# Reading a minibinder interface against Vng0743h

The target is Vng0743h, from an unclassified Halorubrum.

Target sequence: MEDAFVAIDDPDHSSDLLREAAAYAVGADAELVLYFPLTPEEFEESQESLDKIGRVEHKDYADEDAQTVAKQFVDDIAREPLADFDVEYSVVTDVTEEIDAGRIIELAEERGCDHVYTTGRRRSPTGKAMFGDTTQQLILNFSGFVTVRTN

Starting binder sequence: SRERRYAFLAEDDDGNRYGLVVTIKPDKEIHFRLIDLTSDEPVAEDEMVLQAESDSLTFQEVRTIAERVLAEFAERIGSPRMRIKRVFRLRP

Every structure and outcome described here comes from computer prediction, not from measurement.

## 1. L37R/F88L/R89A

What happens when the starting binder receives L37R/F88L/R89A? Computed binding goes up, and this variant becomes the parent, the design that the next variants build on and are compared with.

In a binder loop, L37 lies against the target's helical residues S49, K52 and I53. Arginine gives up I53 but adds a salt bridge to E45 and a hydrogen bond to S49. On the binder's fifth strand, the smaller L88 keeps the target's L50 and V69 while releasing S46 and A70. A89 still rests on Q72 and F73, shedding both a salt bridge to D76 and a potentially repulsive approach to R79. Better charge matching may contribute, but no single substitution can take the credit.

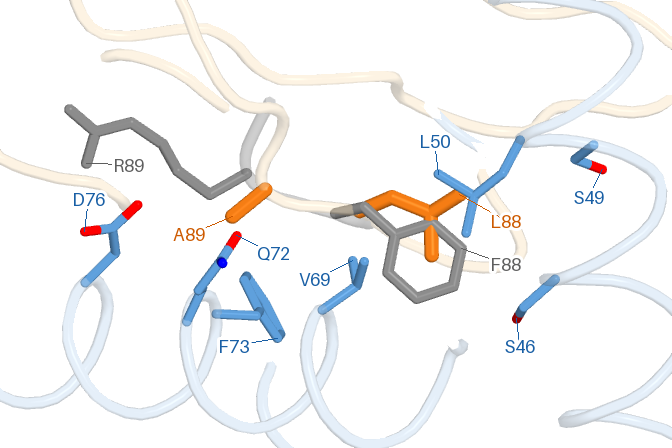
F88L/R89A beside target residues including L50, V69, Q72 and F73, with old side chains in gray, new ones in orange and target residues in blue. Each close-up shows one of several predicted models, with close polar atoms joined by dashes; the text counts only contacts that most of the models share.

## 2. D40F/L88N/R91Q

How does the parent respond to D40F/L88N/R91Q? The combination is predicted to be very harmful and is dropped.

The model cannot place this binder reliably, so only the old contacts offer clues. N88 puts a polar amide where leucine meets the target's greasy L50 and V69. Q91 removes the charge that pairs with the target's E64, and F40 adds a bulky ring to a loop facing charged residues. Any of these could be responsible.

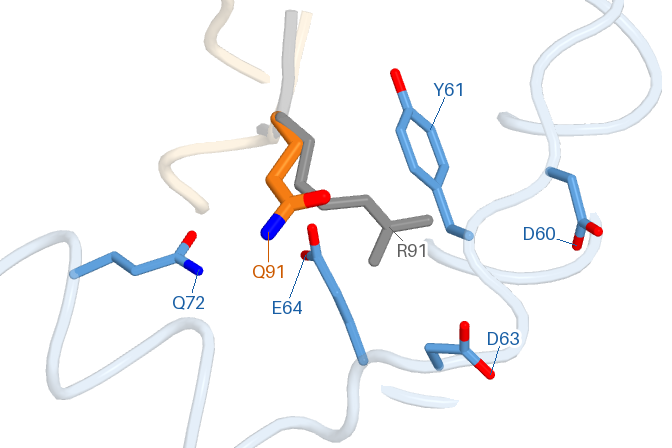
R91Q with the target's D60, Y61 and E64.

## 3. D40E

What does D40E do alone? It is predicted to be neutral, and the parent keeps D40.

The binder's D40 sits near the like-charged target residue E48. Glutamate avoids that encounter and retains the backbone hydrogen bond to the target's R55, while the binder's E41 gains a salt bridge to R55. These apparent gains do not show in the outcome.

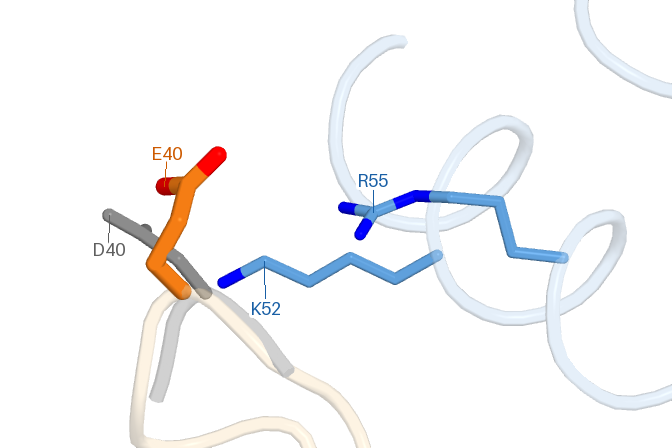
D40E with the target's K52 and R55.

## 4. F59V

What follows from F59V? The variant ranks about level with the parent and is not kept.

F59, on the binder's helix, presses against the target's F73 and I77. Valine still reaches F73, and touches D76 in place of I77. A smaller hydrophobic group apparently suffices to match phenylalanine here.

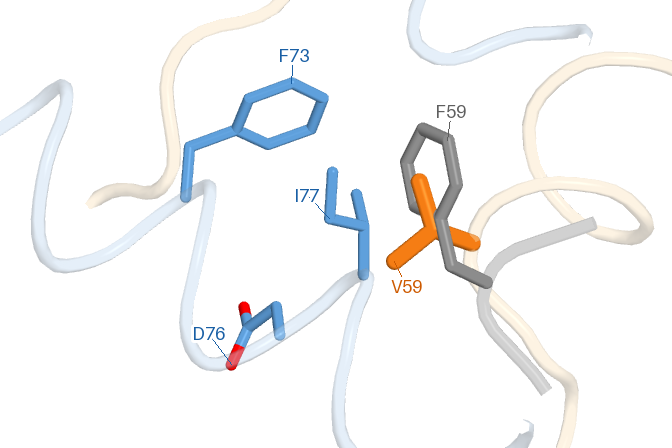
F59V with the target's F73, D76 and I77.

## 5. V21A/I35H/R37E

Where does V21A/I35H/R37E leave the design? It is expected to be a much weaker binder, so the parent stands.

On the binder's second strand, A21 still touches the target's E57. On the third, H35 keeps V56 and forms a hydrogen bond to E57, but loses isoleucine's hydrophobic contact with I53. E37 retains its contacts with S49 and K52 but cannot pair with the target's E45, which takes the binder's K85 as a partner instead. Poorer hydrophobic packing and an extra acid near an acidic surface are both plausible costs.

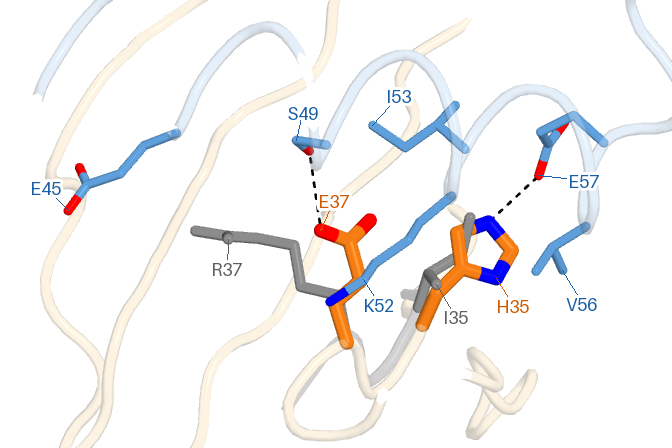
I35H/R37E with the target's E45, S49, K52, I53, V56 and E57.

## 6. R4E

And the single substitution R4E? Computed binding falls sharply, and R4 stays.

In the parent, R4 on the binder's first strand lies near the target's R79, so reversing its charge might seem to turn repulsion into attraction. Yet the prediction no longer settles on a dependable arrangement, which the contacts do not explain. The target is acidic overall, so the loss of positive charge could matter, as could a role for R4 within the binder's fold.

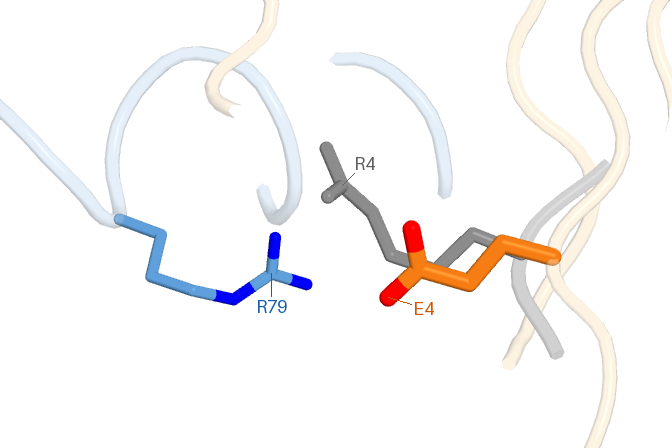
R4E laid onto the parent's pose, with the target's R79.

## 7. F59Y

What is the effect of F59Y? It is predicted to be beneficial, and this variant becomes the parent.

Tyrosine preserves the ring's packing against the target's F73 and I77 and adds a hydrogen bond to D12, in a target loop. Since the side chains differ only by a hydroxyl, that bond is the likely source of the gain. This fits F59V too: valine and phenylalanine both supply packing and rank alike, but neither has a side chain that can donate a hydrogen bond.

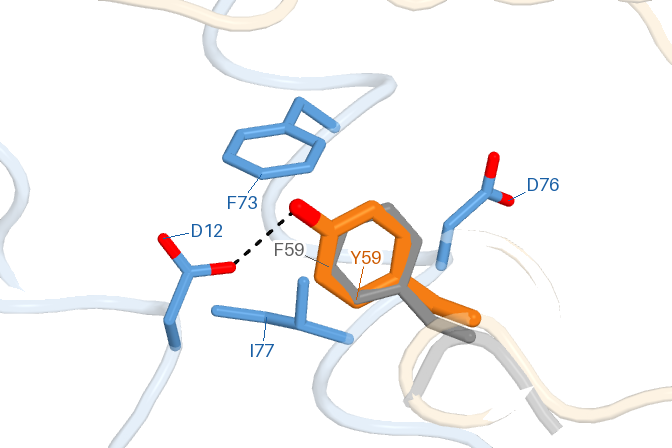
F59Y with the target's D12, F73, D76 and I77.

## 8. R37I/V87T/R91P

How does R37I/V87T/R91P compare? Computed binding hardly moves, and the parent is retained.

I37 gives up the salt bridge to the target's E45 but packs against S49 and K52. T87, similar in shape to valine, stays on F73. In the binder's tail, P91 loses the salt bridge to E64 and the hydrogen bond to D60, while keeping its packing on Y61 and E64 and its backbone hydrogen bond to Y61. Both salt bridges thus look dispensable, at least in this combination, perhaps because packing and key backbone bonds survive.

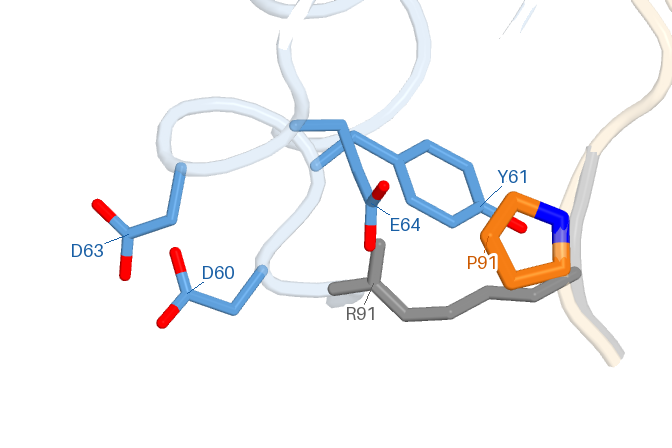
R91P with the target's D60, Y61 and E64.

## 9. R33A

What comes of R33A? It is predicted to be strongly deleterious and is discarded.

R33, on the binder's third strand, forms a salt bridge with the target's E57, whereas alanine makes no lasting contact. The binder's V21 also leaves E57, and its R5 loses a hydrogen bond to the target's Y61. This arginine seems to hold a small network together, so salt bridges evidently differ in importance.

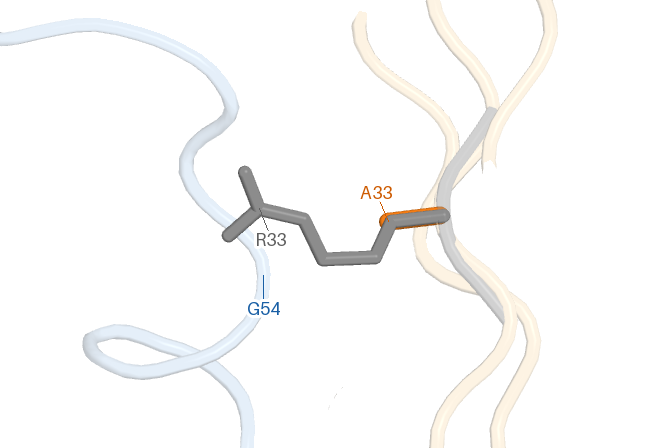
R33A, with the old binder laid onto the new pose, near the target's G54.

## 10. P42N

How does P42N fare? The variant ranks worse, and proline remains.

In a binder loop, P42 nestles against K52, R55 and V56 of a target helix. Asparagine keeps K52 and V56 but misses R55, and the binder's D40 loses its backbone hydrogen bond to that same arginine. Proline's rigid ring probably both supplies packing and holds the loop in shape. A new hydrogen bond from the binder's Q60 to the target's I77 backbone does not make up the difference.

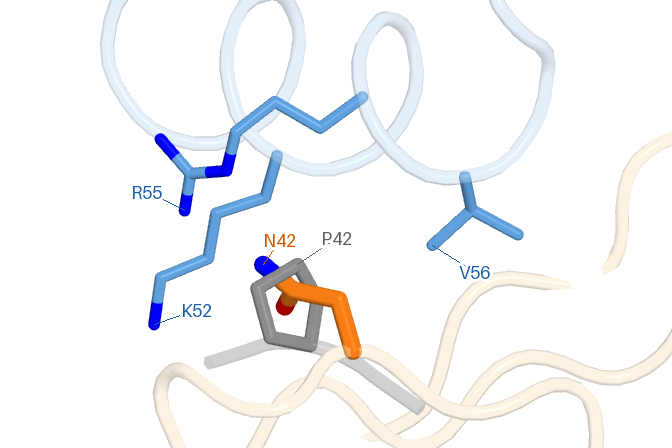
P42N with the target's K52, R55 and V56.

## 11. V87N/A89S/R91T

What about V87N/A89S/R91T? Computed binding drops steeply, and the parent is unchanged.

N87 still meets the target's F73, though with a polar group. S89 keeps Q72 and F73 and gains a hydrogen bond to D76, while the binder's Y6 loses its own bond to D76. T91 abandons D60, Y61 and E64 and only grazes Q72. Unlike proline, it does not keep the tail against Y61, which may matter, although the two polar substitutions on the strand could contribute as well.

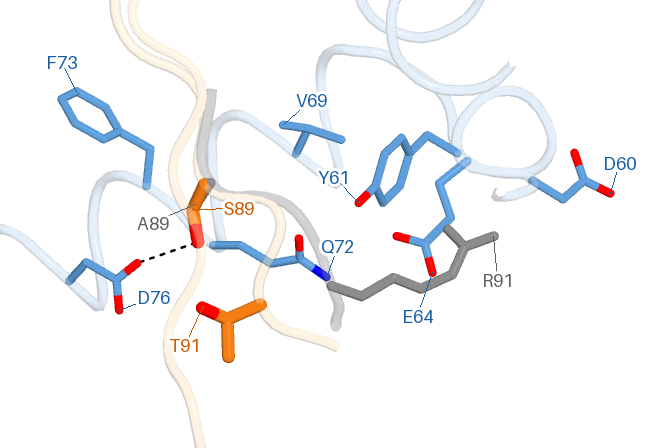
A89S/R91T with the target's Y61, E64, Q72, F73 and D76.

## 12. D40N/P42A/L90F

What does D40N/P42A/L90F bring? A far weaker binder is expected, and none of the substitutions is kept.

No trustworthy pose emerges, so the new contacts are unknown. N40 removes a charge near the target's E48, A42 takes away the proline that fits against K52, R55 and V56, and F90 enlarges the leucine resting on Y61. P42N makes the proline a suspect, but crowding at position 90 is also possible.

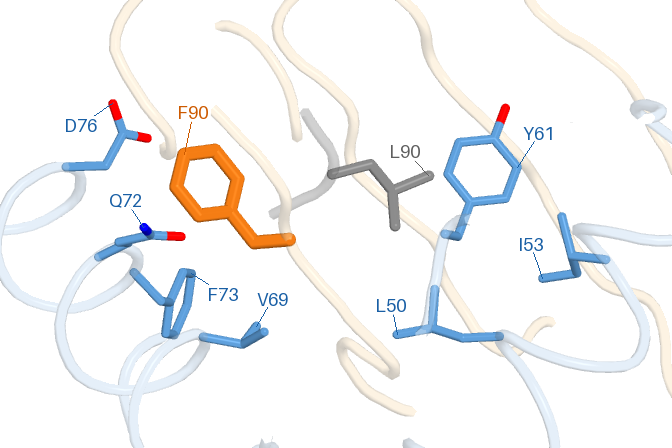
L90F with target residues including L50, I53, Y61, V69 and F73.

## 13. S39D/Q60L/R91P

How is S39D/Q60L/R91P received? It is predicted to be harmless but no improvement, so the parent continues.

D39 keeps the loop's backbone hydrogen bond to the target's K52, a bond that needs no particular side chain. On the binder's helix, L60 trades glutamine's hydrogen bond to S15 for packing on D12. P91 again holds Y61 and E64 without a salt bridge, and here also touches V69. This supports the idea that the tail's placement matters more than its charge.

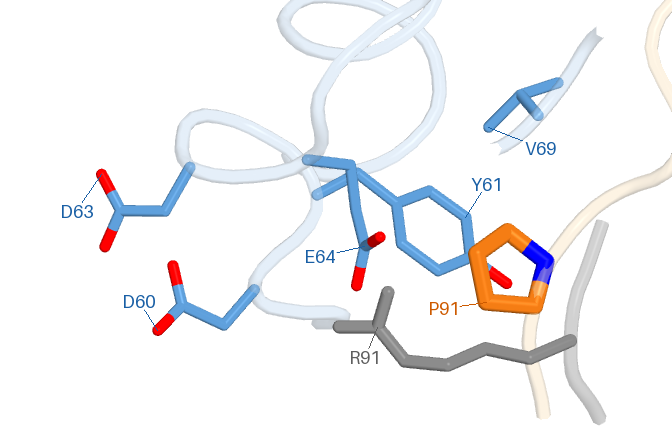
R91P with the target's D60, Y61, E64 and V69.

## 14. Y59K/Q60Y/P92A

What results from Y59K/Q60Y/P92A? The variant ranks far below the parent and is set aside.

The binder's K59 loses tyrosine's contacts with the target's D12, F73 and I77, and merely brushes Q72 and D75. Y60 lies against R79 instead of bonding to S15, and the binder's Y6 leaves D76. The terminal residue 92 makes only glancing contact either way. Lysine may be too polar to sit on the F73 patch, but Q60Y or P92A could share the blame.

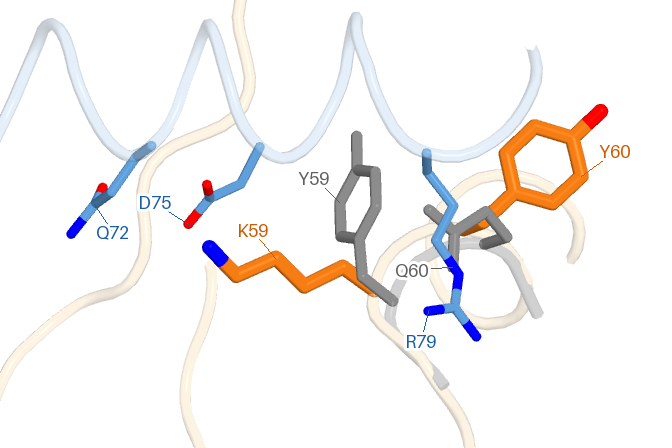
Y59K/Q60Y, with the old binder laid onto the new pose, beside the target's Q72, D75 and R79.

## 15. R63Y

What does the model make of R63Y? It is predicted to be very harmful, and R63 is retained.

From the binder's helix, R63 forms a salt bridge with the target's D12, which tyrosine scarcely reaches. The binder's R91 also loses its backbone hydrogen bond to the target's Y61. D12 appears to favor a long, positively charged partner here, with the hydroxyl of Y59 complementing it.

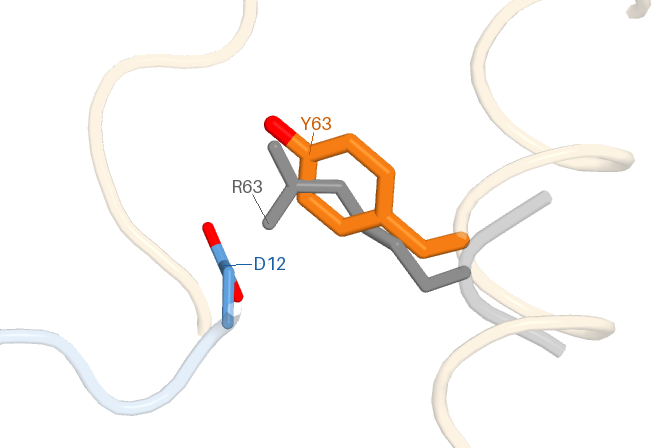
R63Y with the target's D12.

## 16. Y6F/E11D/Y59K

How does Y6F/E11D/Y59K turn out? Computed binding goes down a long way, and the parent stays.

None of the new side chains holds a steady contact. On the binder's first strand, F6 lacks the hydroxyl that bonds to the target's D76, and D11 is no longer near E45. Position 59 again loses D12, F73 and I77. The whole binder shifts, its R63 pairing with D76 and its S39 losing the target's K52. Both variants containing Y59K fare poorly, which casts suspicion on lysine without isolating it.

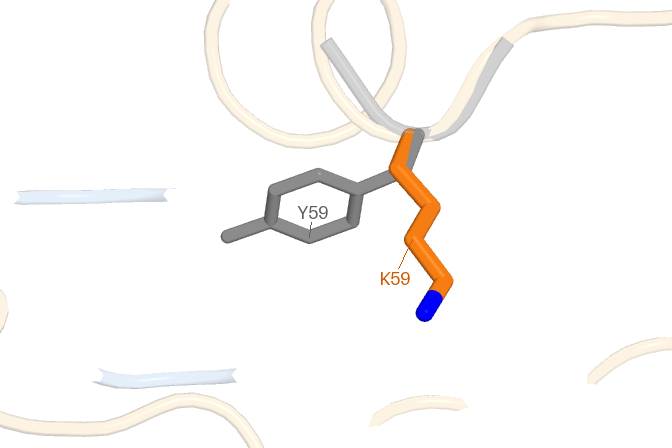
Y59K, with the old binder laid onto the new pose and no target residue close enough to be drawn.

## 17. R17Q

What changes with R17Q? The predicted effect is neutral, and the parent keeps R17.

On the binder's second strand, R17 forms a salt bridge with the target's E48 but also lies near the positive K52. Glutamine maintains no contact with the target. Attraction and repulsion may roughly cancel here, so removing both changes little.

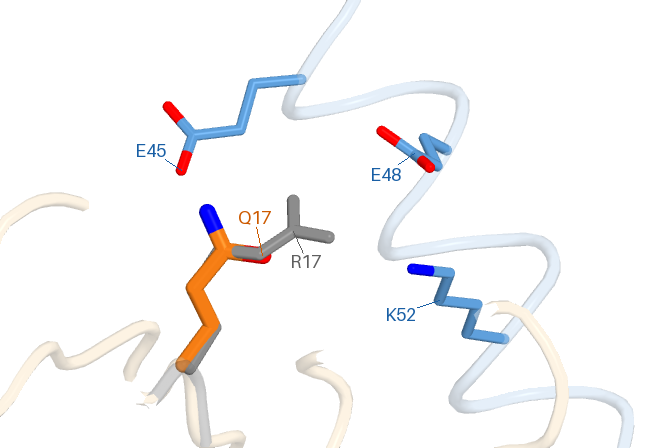
R17Q with the target's E45, E48 and K52.

## What the target wants from a binder

The best design carries L37R/F59Y/F88L/R89A and is predicted to bind far better than the starting one.

Final binder sequence: SRERRYAFLAEDDDGNRYGLVVTIKPDKEIHFRLIDRTSDEPVAEDEMVLQAESDSLTYQEVRTIAERVLAEFAERIGSPRMRIKRVLALRP

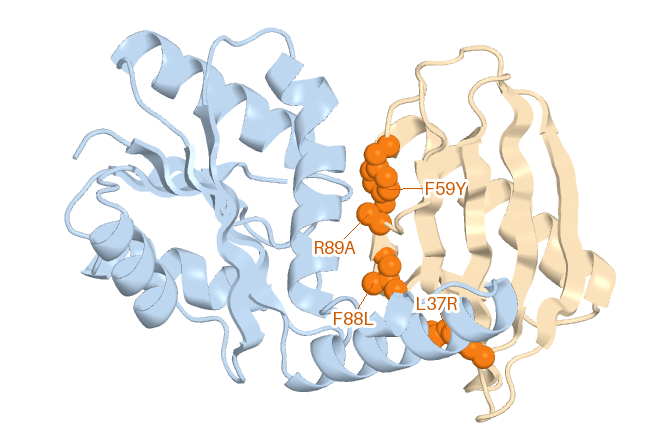
The final complex, with the target in pale blue, the binder in pale orange and side chains that differ from the start as orange spheres.

The clearest predicted preferences come from single substitutions. They favor arginine at binder position 33 for the target's E57, arginine at 63 for D12, and proline at 42 against K52, R55 and V56. At 59 they favor tyrosine, which combines packing on F73 with a hydrogen bond to D12. They also favor R4 over glutamate, for reasons the contacts leave open.

With less certainty, since the evidence comes from combinations, the predictions favor hydrophobic binder residues at 35 and 88, facing the target's I53/V56 and L50/V69, compact side chains at 87 and 89 over F73, and Y6 for D76. Arginine or proline at 91 keeps the tail on the target's Y61. Binder positions 17, 39 and 40 tolerate some change, and 37 accepts arginine or isoleucine.

The predictions argue against removing R33, R63 or P42 and, more tentatively, against lysine at 59, glutamate at 37 or asparagine at 87 and 88. Relieving an apparent charge repulsion is not enough by itself to raise computed binding.